A tyrosine, the only aromatic residue in the binding site, stands on a strand of SepF, a cell division protein from Methanomicrobia. Our binder is a 67-residue miniprotein that pairs with this strand. All structures and outcomes here are computed predictions, untested in the laboratory.

Target sequence: MANKGIIGKLFGSKPADGLDDYTEINLEEIEEAQGSGPAETYVRVGELASLGQIPELKREIYNGNIVIADITPIKGDSLTRDRALKDLKQVALDVSGDIAMINDNQVVVTPMSIKIDRTKFTSK

Starting binder: SDESSASDITTFDDEEFAEVLRKILRQILARLGGNGSYSIRVEADGDSDNINRIVQMLRRILRALLS

Co-folded model of the target and the binder:
Amino acid sequence: MANKGIIGKLFGSKPADGLDDYTEINLEEIEEAQGSGPAETYVRVGELASLGQIPELKREIYNGNIVIADITPIKGDSLTRDRALKDLKQVALDVSGDIAMINDNQVVVTPMSIKIDRTKFTSK
Amino acid sequence: SDESSASDITTFDDEEFAEVLRKILRQILARLGGNGSYSIRVEADGDSDNINRIVQMLRRILRALLS
């Protein structure tokens, strides 16, 4: 049984079944000084299937992590989708971070000091 | 013509997505000291095809930035 203490950090409470392919890149940990600044930054990728998940996503943003939420599960429920996006936008504003969407299917929320460049891309 | 208040959020397409993520991850690395020796961890919840695509994209970008 692998050591999964890091993944056991209560995020979403949904165990990934089937595809446990170690999504962490071969990053060398450089320091493990607990409580010293942002030594670790997580990019949390997950499905947003209900409004009940929003508080956990907000906590990630407040903790200085990036959230990428796949909102496809609620896309057919415009009321839920709009509420979720409104809540996430407010969290981004609260921390002076940023928010953007990808094809109306995913939303990226960044924490303080991380900005999304809105420079127009020329996609020829 | 606005249909929803959520339309105020900037929207990127799939082609732009990778570059947006690359710029975000580069900012994190610069903030953490810029030499690729800091902990950036990708944590995935869920098992949809969309989640897997996003994770694979992040892995490729991080490998390129850290190499």

The binder's strand forms backbone hydrogen bonds with target T41, V43 and V45, on either side of that tyrosine, Y42. Its N-terminal loop runs along target M101 and N103, and its two helices cover hydrophobic side chains such as target I66, I68 and I114. Each variant mutates the working design, the best binder so far, and is compared with it. Mutations carry forward only where stated.

What does T11V do in the N-terminal loop? Predicted affinity stays about the same. Threonine touches target M101 and N103, while the similarly shaped valine touches only N103. The hydroxyl appears dispensable.

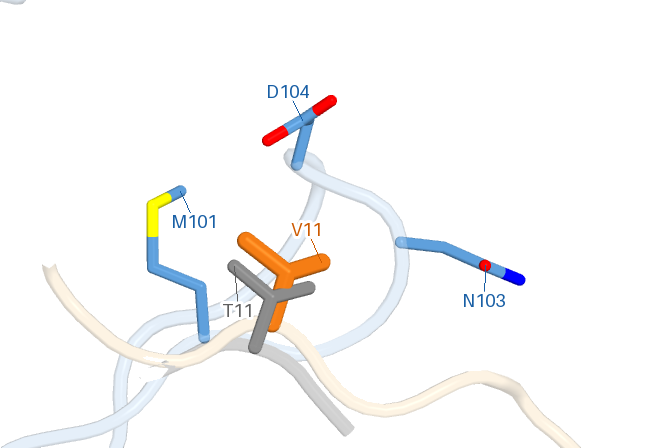
T11V near target M101, N103 and D104, with the old side chain gray, the new one orange and target residues blue. The close-ups each come from a single predicted structure, whose polar contacts are dashed; the discussion ignores those that don't recur across predictions.

How does R41N fare in the binder's strand? The modelled interaction hardly changes. Asparagine keeps the backbone hydrogen bonds to target T41 and V43 and still rests on Y42. Elsewhere, binder L21 gains contact with target I68, and binder D8 loses its salt bridge to target K89.

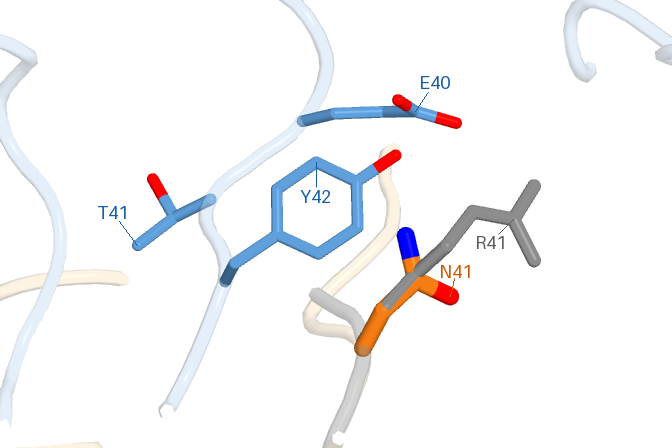
R41N beside target E40, T41 and Y42, with the old binder laid onto the new pose.

What follows from R31E, a charge reversal in the first helix? It is computed to be neutral. Arginine only grazes target T41, G64, M112 and I114, and glutamate only grazes S113 and I114, so there may be little to lose.

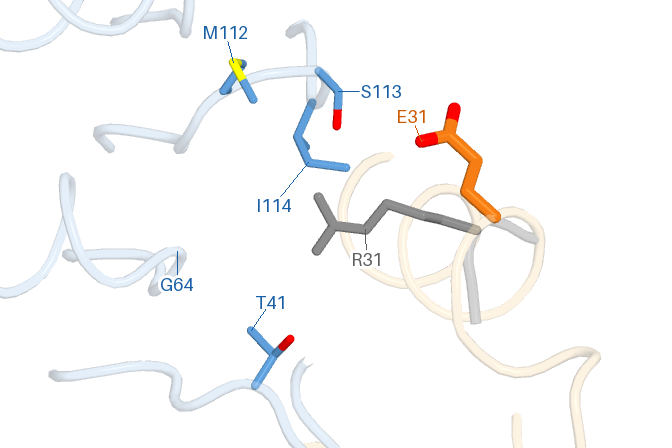
R31E near target T41, G64, M112, S113 and I114.

What about E15N with F17L, both in the first helix? Predicted affinity holds level. Position 15 has no lasting target contact either way. The smaller leucine keeps the phenylalanine's contact with target I102 but no longer reaches V108.

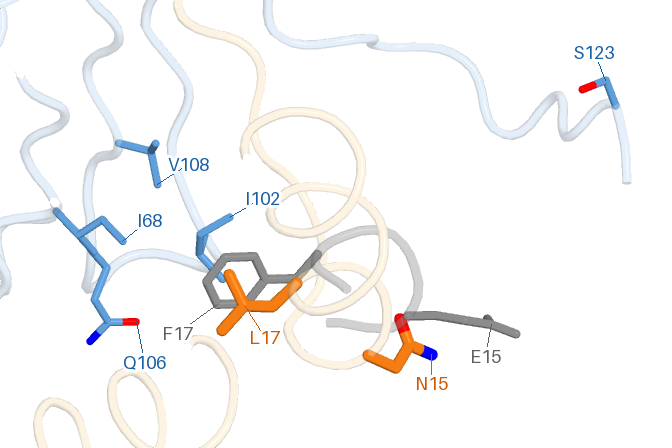
F17L and E15N, with target I68, I102, Q106 and V108.

How does the binder take I24V in the first helix plus E43N in the strand? The modelled interaction is about as strong as before. Valine keeps target T110 and I114 but gives up I66 and I116. Asparagine leaves target Y42 and R44 while preserving the backbone pairing. Binder L21 now meets target I68 and V108, which may compensate.

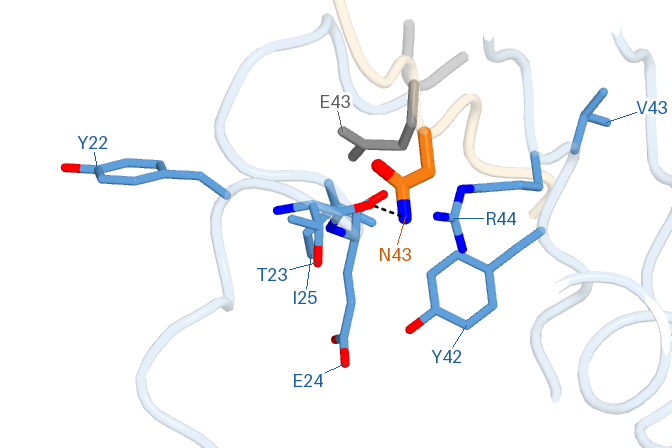
E43N beside target Y42, V43 and R44.

What happens with S48T, in the loop before the second helix? There is no clear change in predicted affinity. Serine's hydrogen bond to target E47 gives way to a glancing contact, suggesting that this bond contributes little.

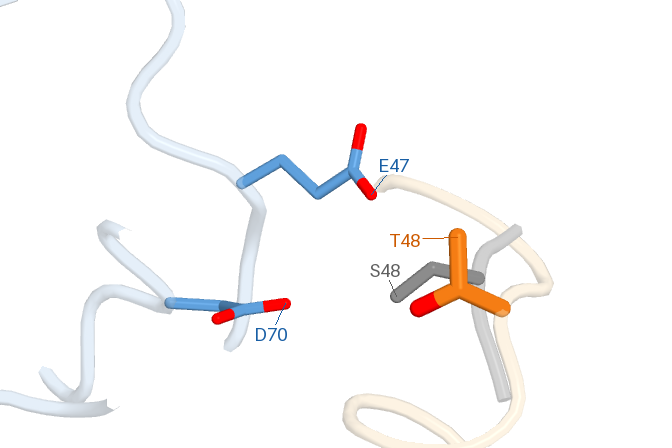
S48T near target E47 and D70.

And R31K, which keeps the positive charge? This mutation is computed to make little difference. Lysine skims target M112, S113 and I114, as loosely placed as the arginine. Neither charge seems preferred here in the starting binder.

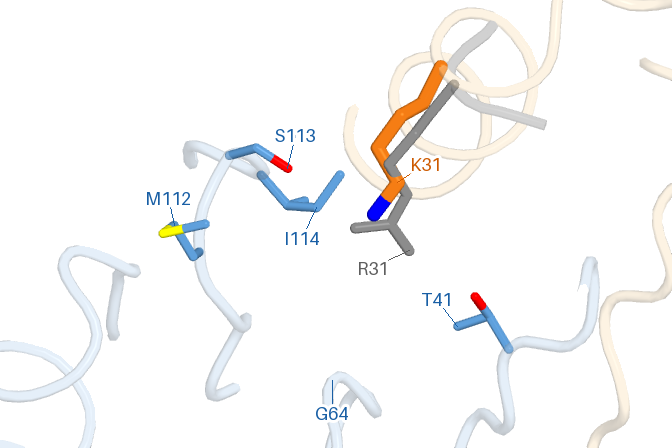
R31K near target T41, G64, M112, S113 and I114.

What comes of I28M in the first helix together with E43Q? Predicted affinity is essentially unchanged. Methionine covers the same target residues as isoleucine: T41, I66 and I114. Glutamine retains the strand pairing and the contact with target R44, though not with Y42.

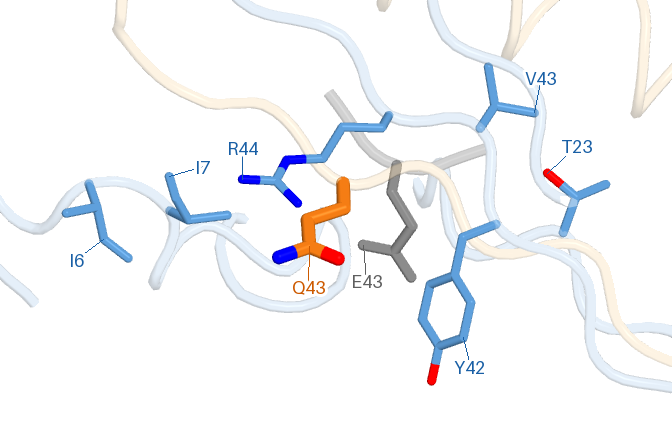
E43Q beside target Y42, V43 and R44.

What does I9F bring to the N-terminal loop? The modelled interaction stays much as it was. The ring keeps target K89, I99 and M101 and trades A100 for L85. The binder shifts and its A6 leaves target L85, so one contact may simply replace another.

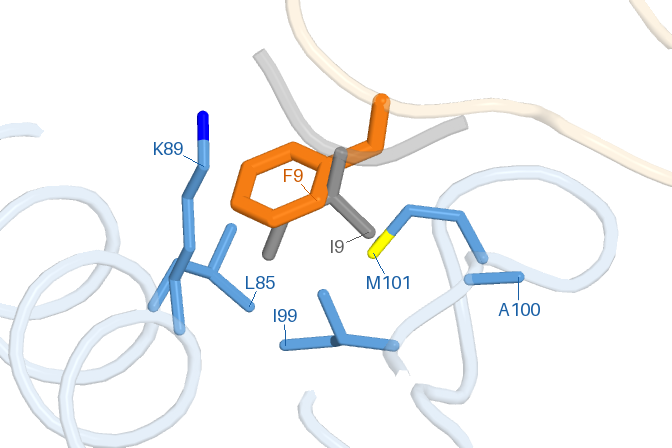
I9F among target L85, K89, I99, A100 and M101.

How does I28A turn out? Predicted affinity increases, and this variant becomes the working design. Isoleucine lies against target T41, I66 and I114, whereas alanine only brushes I66 and I114. Binder R31, a helical turn away, now hydrogen bonds to the backbone of target G64. Less bulk plausibly lets the helix settle into a better position, which the large methionine would not allow. The gain comes even though binder D45 moves near the like-charged target E56.

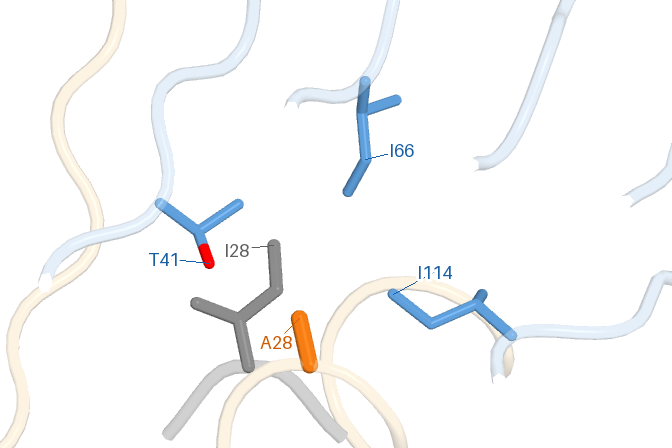
I28A facing target T41, I66 and I114.

What about D14P, at the start of the first helix, with Y38W in the loop before the strand? Together they are computed to be neutral. Proline rests on target N103, which aspartate only grazed. Tyrosine has no steady partner, and tryptophan just reaches target A39. The binder shifts, bringing its R59 against target F11.

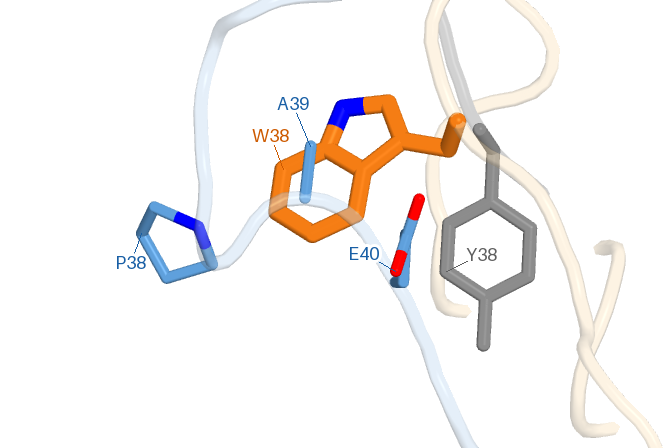
Y38W near target P38, A39 and E40, with the old binder laid onto the new pose.

What does L32A do, late in the first helix? Predicted affinity barely moves. Leucine leans on target A39, while alanine makes only a faint contact with E40. Packing against this target loop seems to count for little.

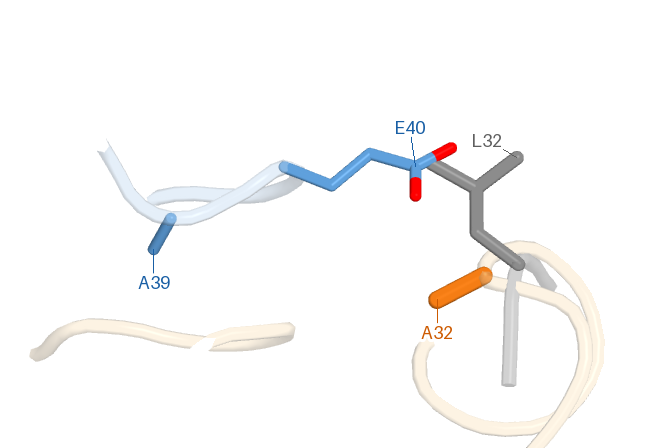
L32A near target A39 and E40.

How does E16D fare in the same helix? The modelled interaction remains comparable. Glutamate forms a salt bridge with target K120, and the shorter aspartate loses it. Surface ion pairs often add little, since water competes for both charges.

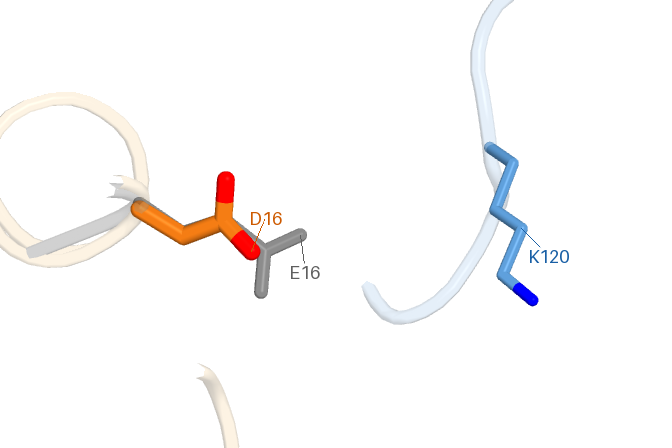
E16D near target K120.

What results from two loop mutations, S7L and Y38D? The modelled interaction gets stronger, and both join the working design. Serine has no steady target contact, but leucine lies along a target helix, touching D82, L85 and K86, with a backbone hydrogen bond to K89. Aspartate, replacing the unengaged tyrosine, only skims target E40. Leucine covering L85 and the nonpolar stems of its charged neighbors is a plausible cause, but neither mutation is tested alone.

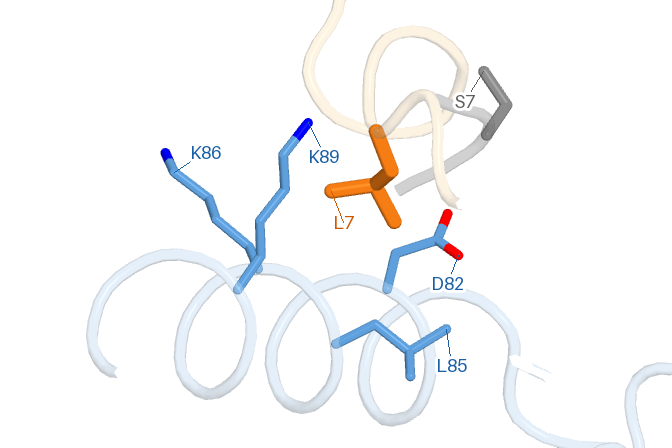
S7L beside target D82, L85, K86 and K89, with the old binder laid onto the new pose.

What happens with L7H and F12Y in the N-terminal loop? Predicted affinity decreases, so the working design keeps L7 and F12. The more polar histidine loses all of leucine's hold on the target helix. Tyrosine preserves the packing on target A100, I102 and I116 and the backbone bonds to M101 and N103. The contacts point toward position 7, although a cost from the added hydroxyl cannot be excluded.

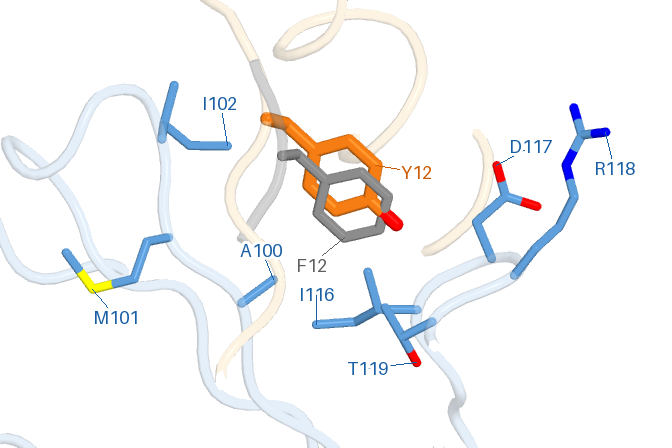
F12Y among target A100, M101, I102 and I116.

What is the effect of I51T in the second helix? It is computed to be roughly neutral. Isoleucine spans target V45, G46 and E47, and the smaller threonine keeps only V45. Binder S48 also loses its hydrogen bond to target E47. The contacts do not explain why these losses cost so little.

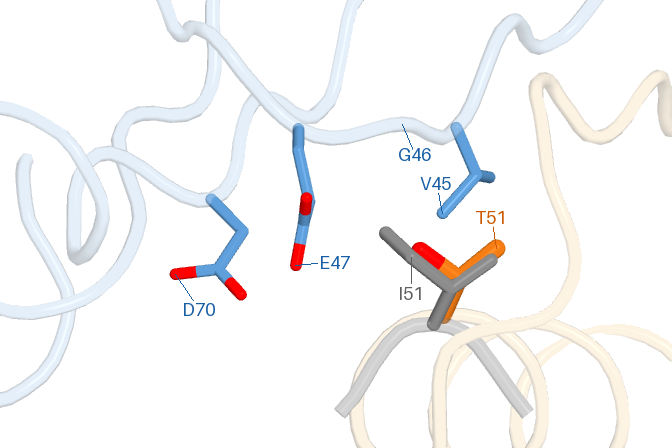
I51T near target V45, G46, E47 and D70.

How does S39K do, just before the binder's strand? Predicted affinity stays where it was. Lysine keeps the backbone hydrogen bond to target T41 and adds contact with E40, but forms no salt bridge despite the opposite charges.

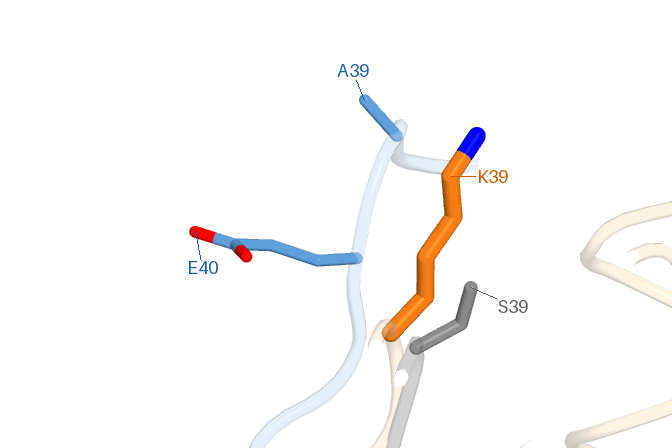
S39K beside target A39 and E40.

What about G36S in a loop with A44Q in the strand? The modelled interaction is no stronger or weaker to speak of. Position 36 stays free of steady target contact, and glutamine, like alanine, only brushes target V45.

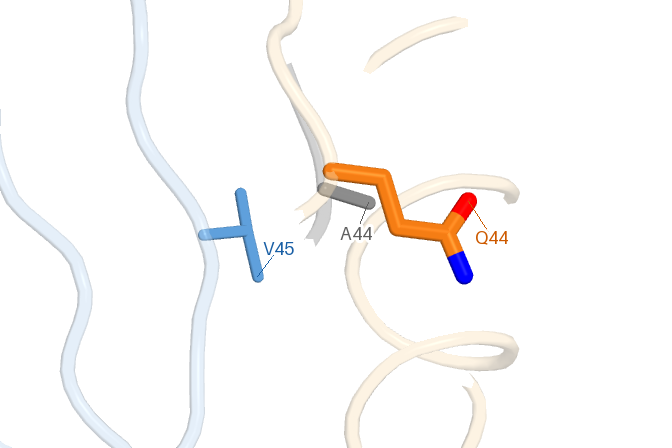
A44Q near target V45.

The best design overall carries S7L, I28A and Y38D. Its predicted affinity is far higher than that of the starting binder, and its interface is modelled with confidence.

Final binder: SDESSALDITTFDDEEFAEVLRKILRQALARLGGNGSDSIRVEADGDSDNINRIVQMLRRILRALLS

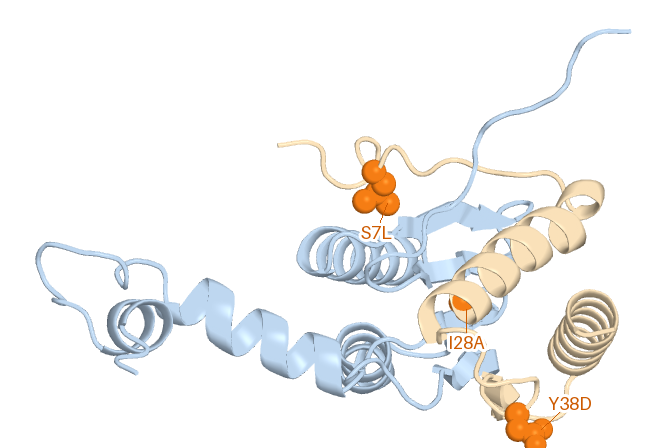
The final complex, with the target pale blue, the binder pale orange and side chains that differ from the start as orange spheres.

The predictions favor a binder that pairs backbone to backbone with two stretches of SepF. Binder positions 39, 41, 43 and 45 follow target T41 to V45, and positions 10 and 12 follow target M101 to N103. The side chains at 39, 41 and 43 tolerate the polar replacements tried.

Nonpolar packing accompanies this pairing. Binder I9 covers target I99 and A100, F12 meets target I102 and I116, and I24 lies on target I66 and I114. Binder I54, V55 and L58, never varied, cover target V43, V45 and I68. The predictions favor a small side chain at binder position 28, where alanine comes with R31 hydrogen bonding to the target backbone. They also favor leucine at position 7 against target L85, with the caution that its evidence comes from paired mutations.

On these predictions, avoid bulk at position 28 and the combination of histidine at 7 with tyrosine at 12. Expect little from adjusting surface charges near target E40 and K120.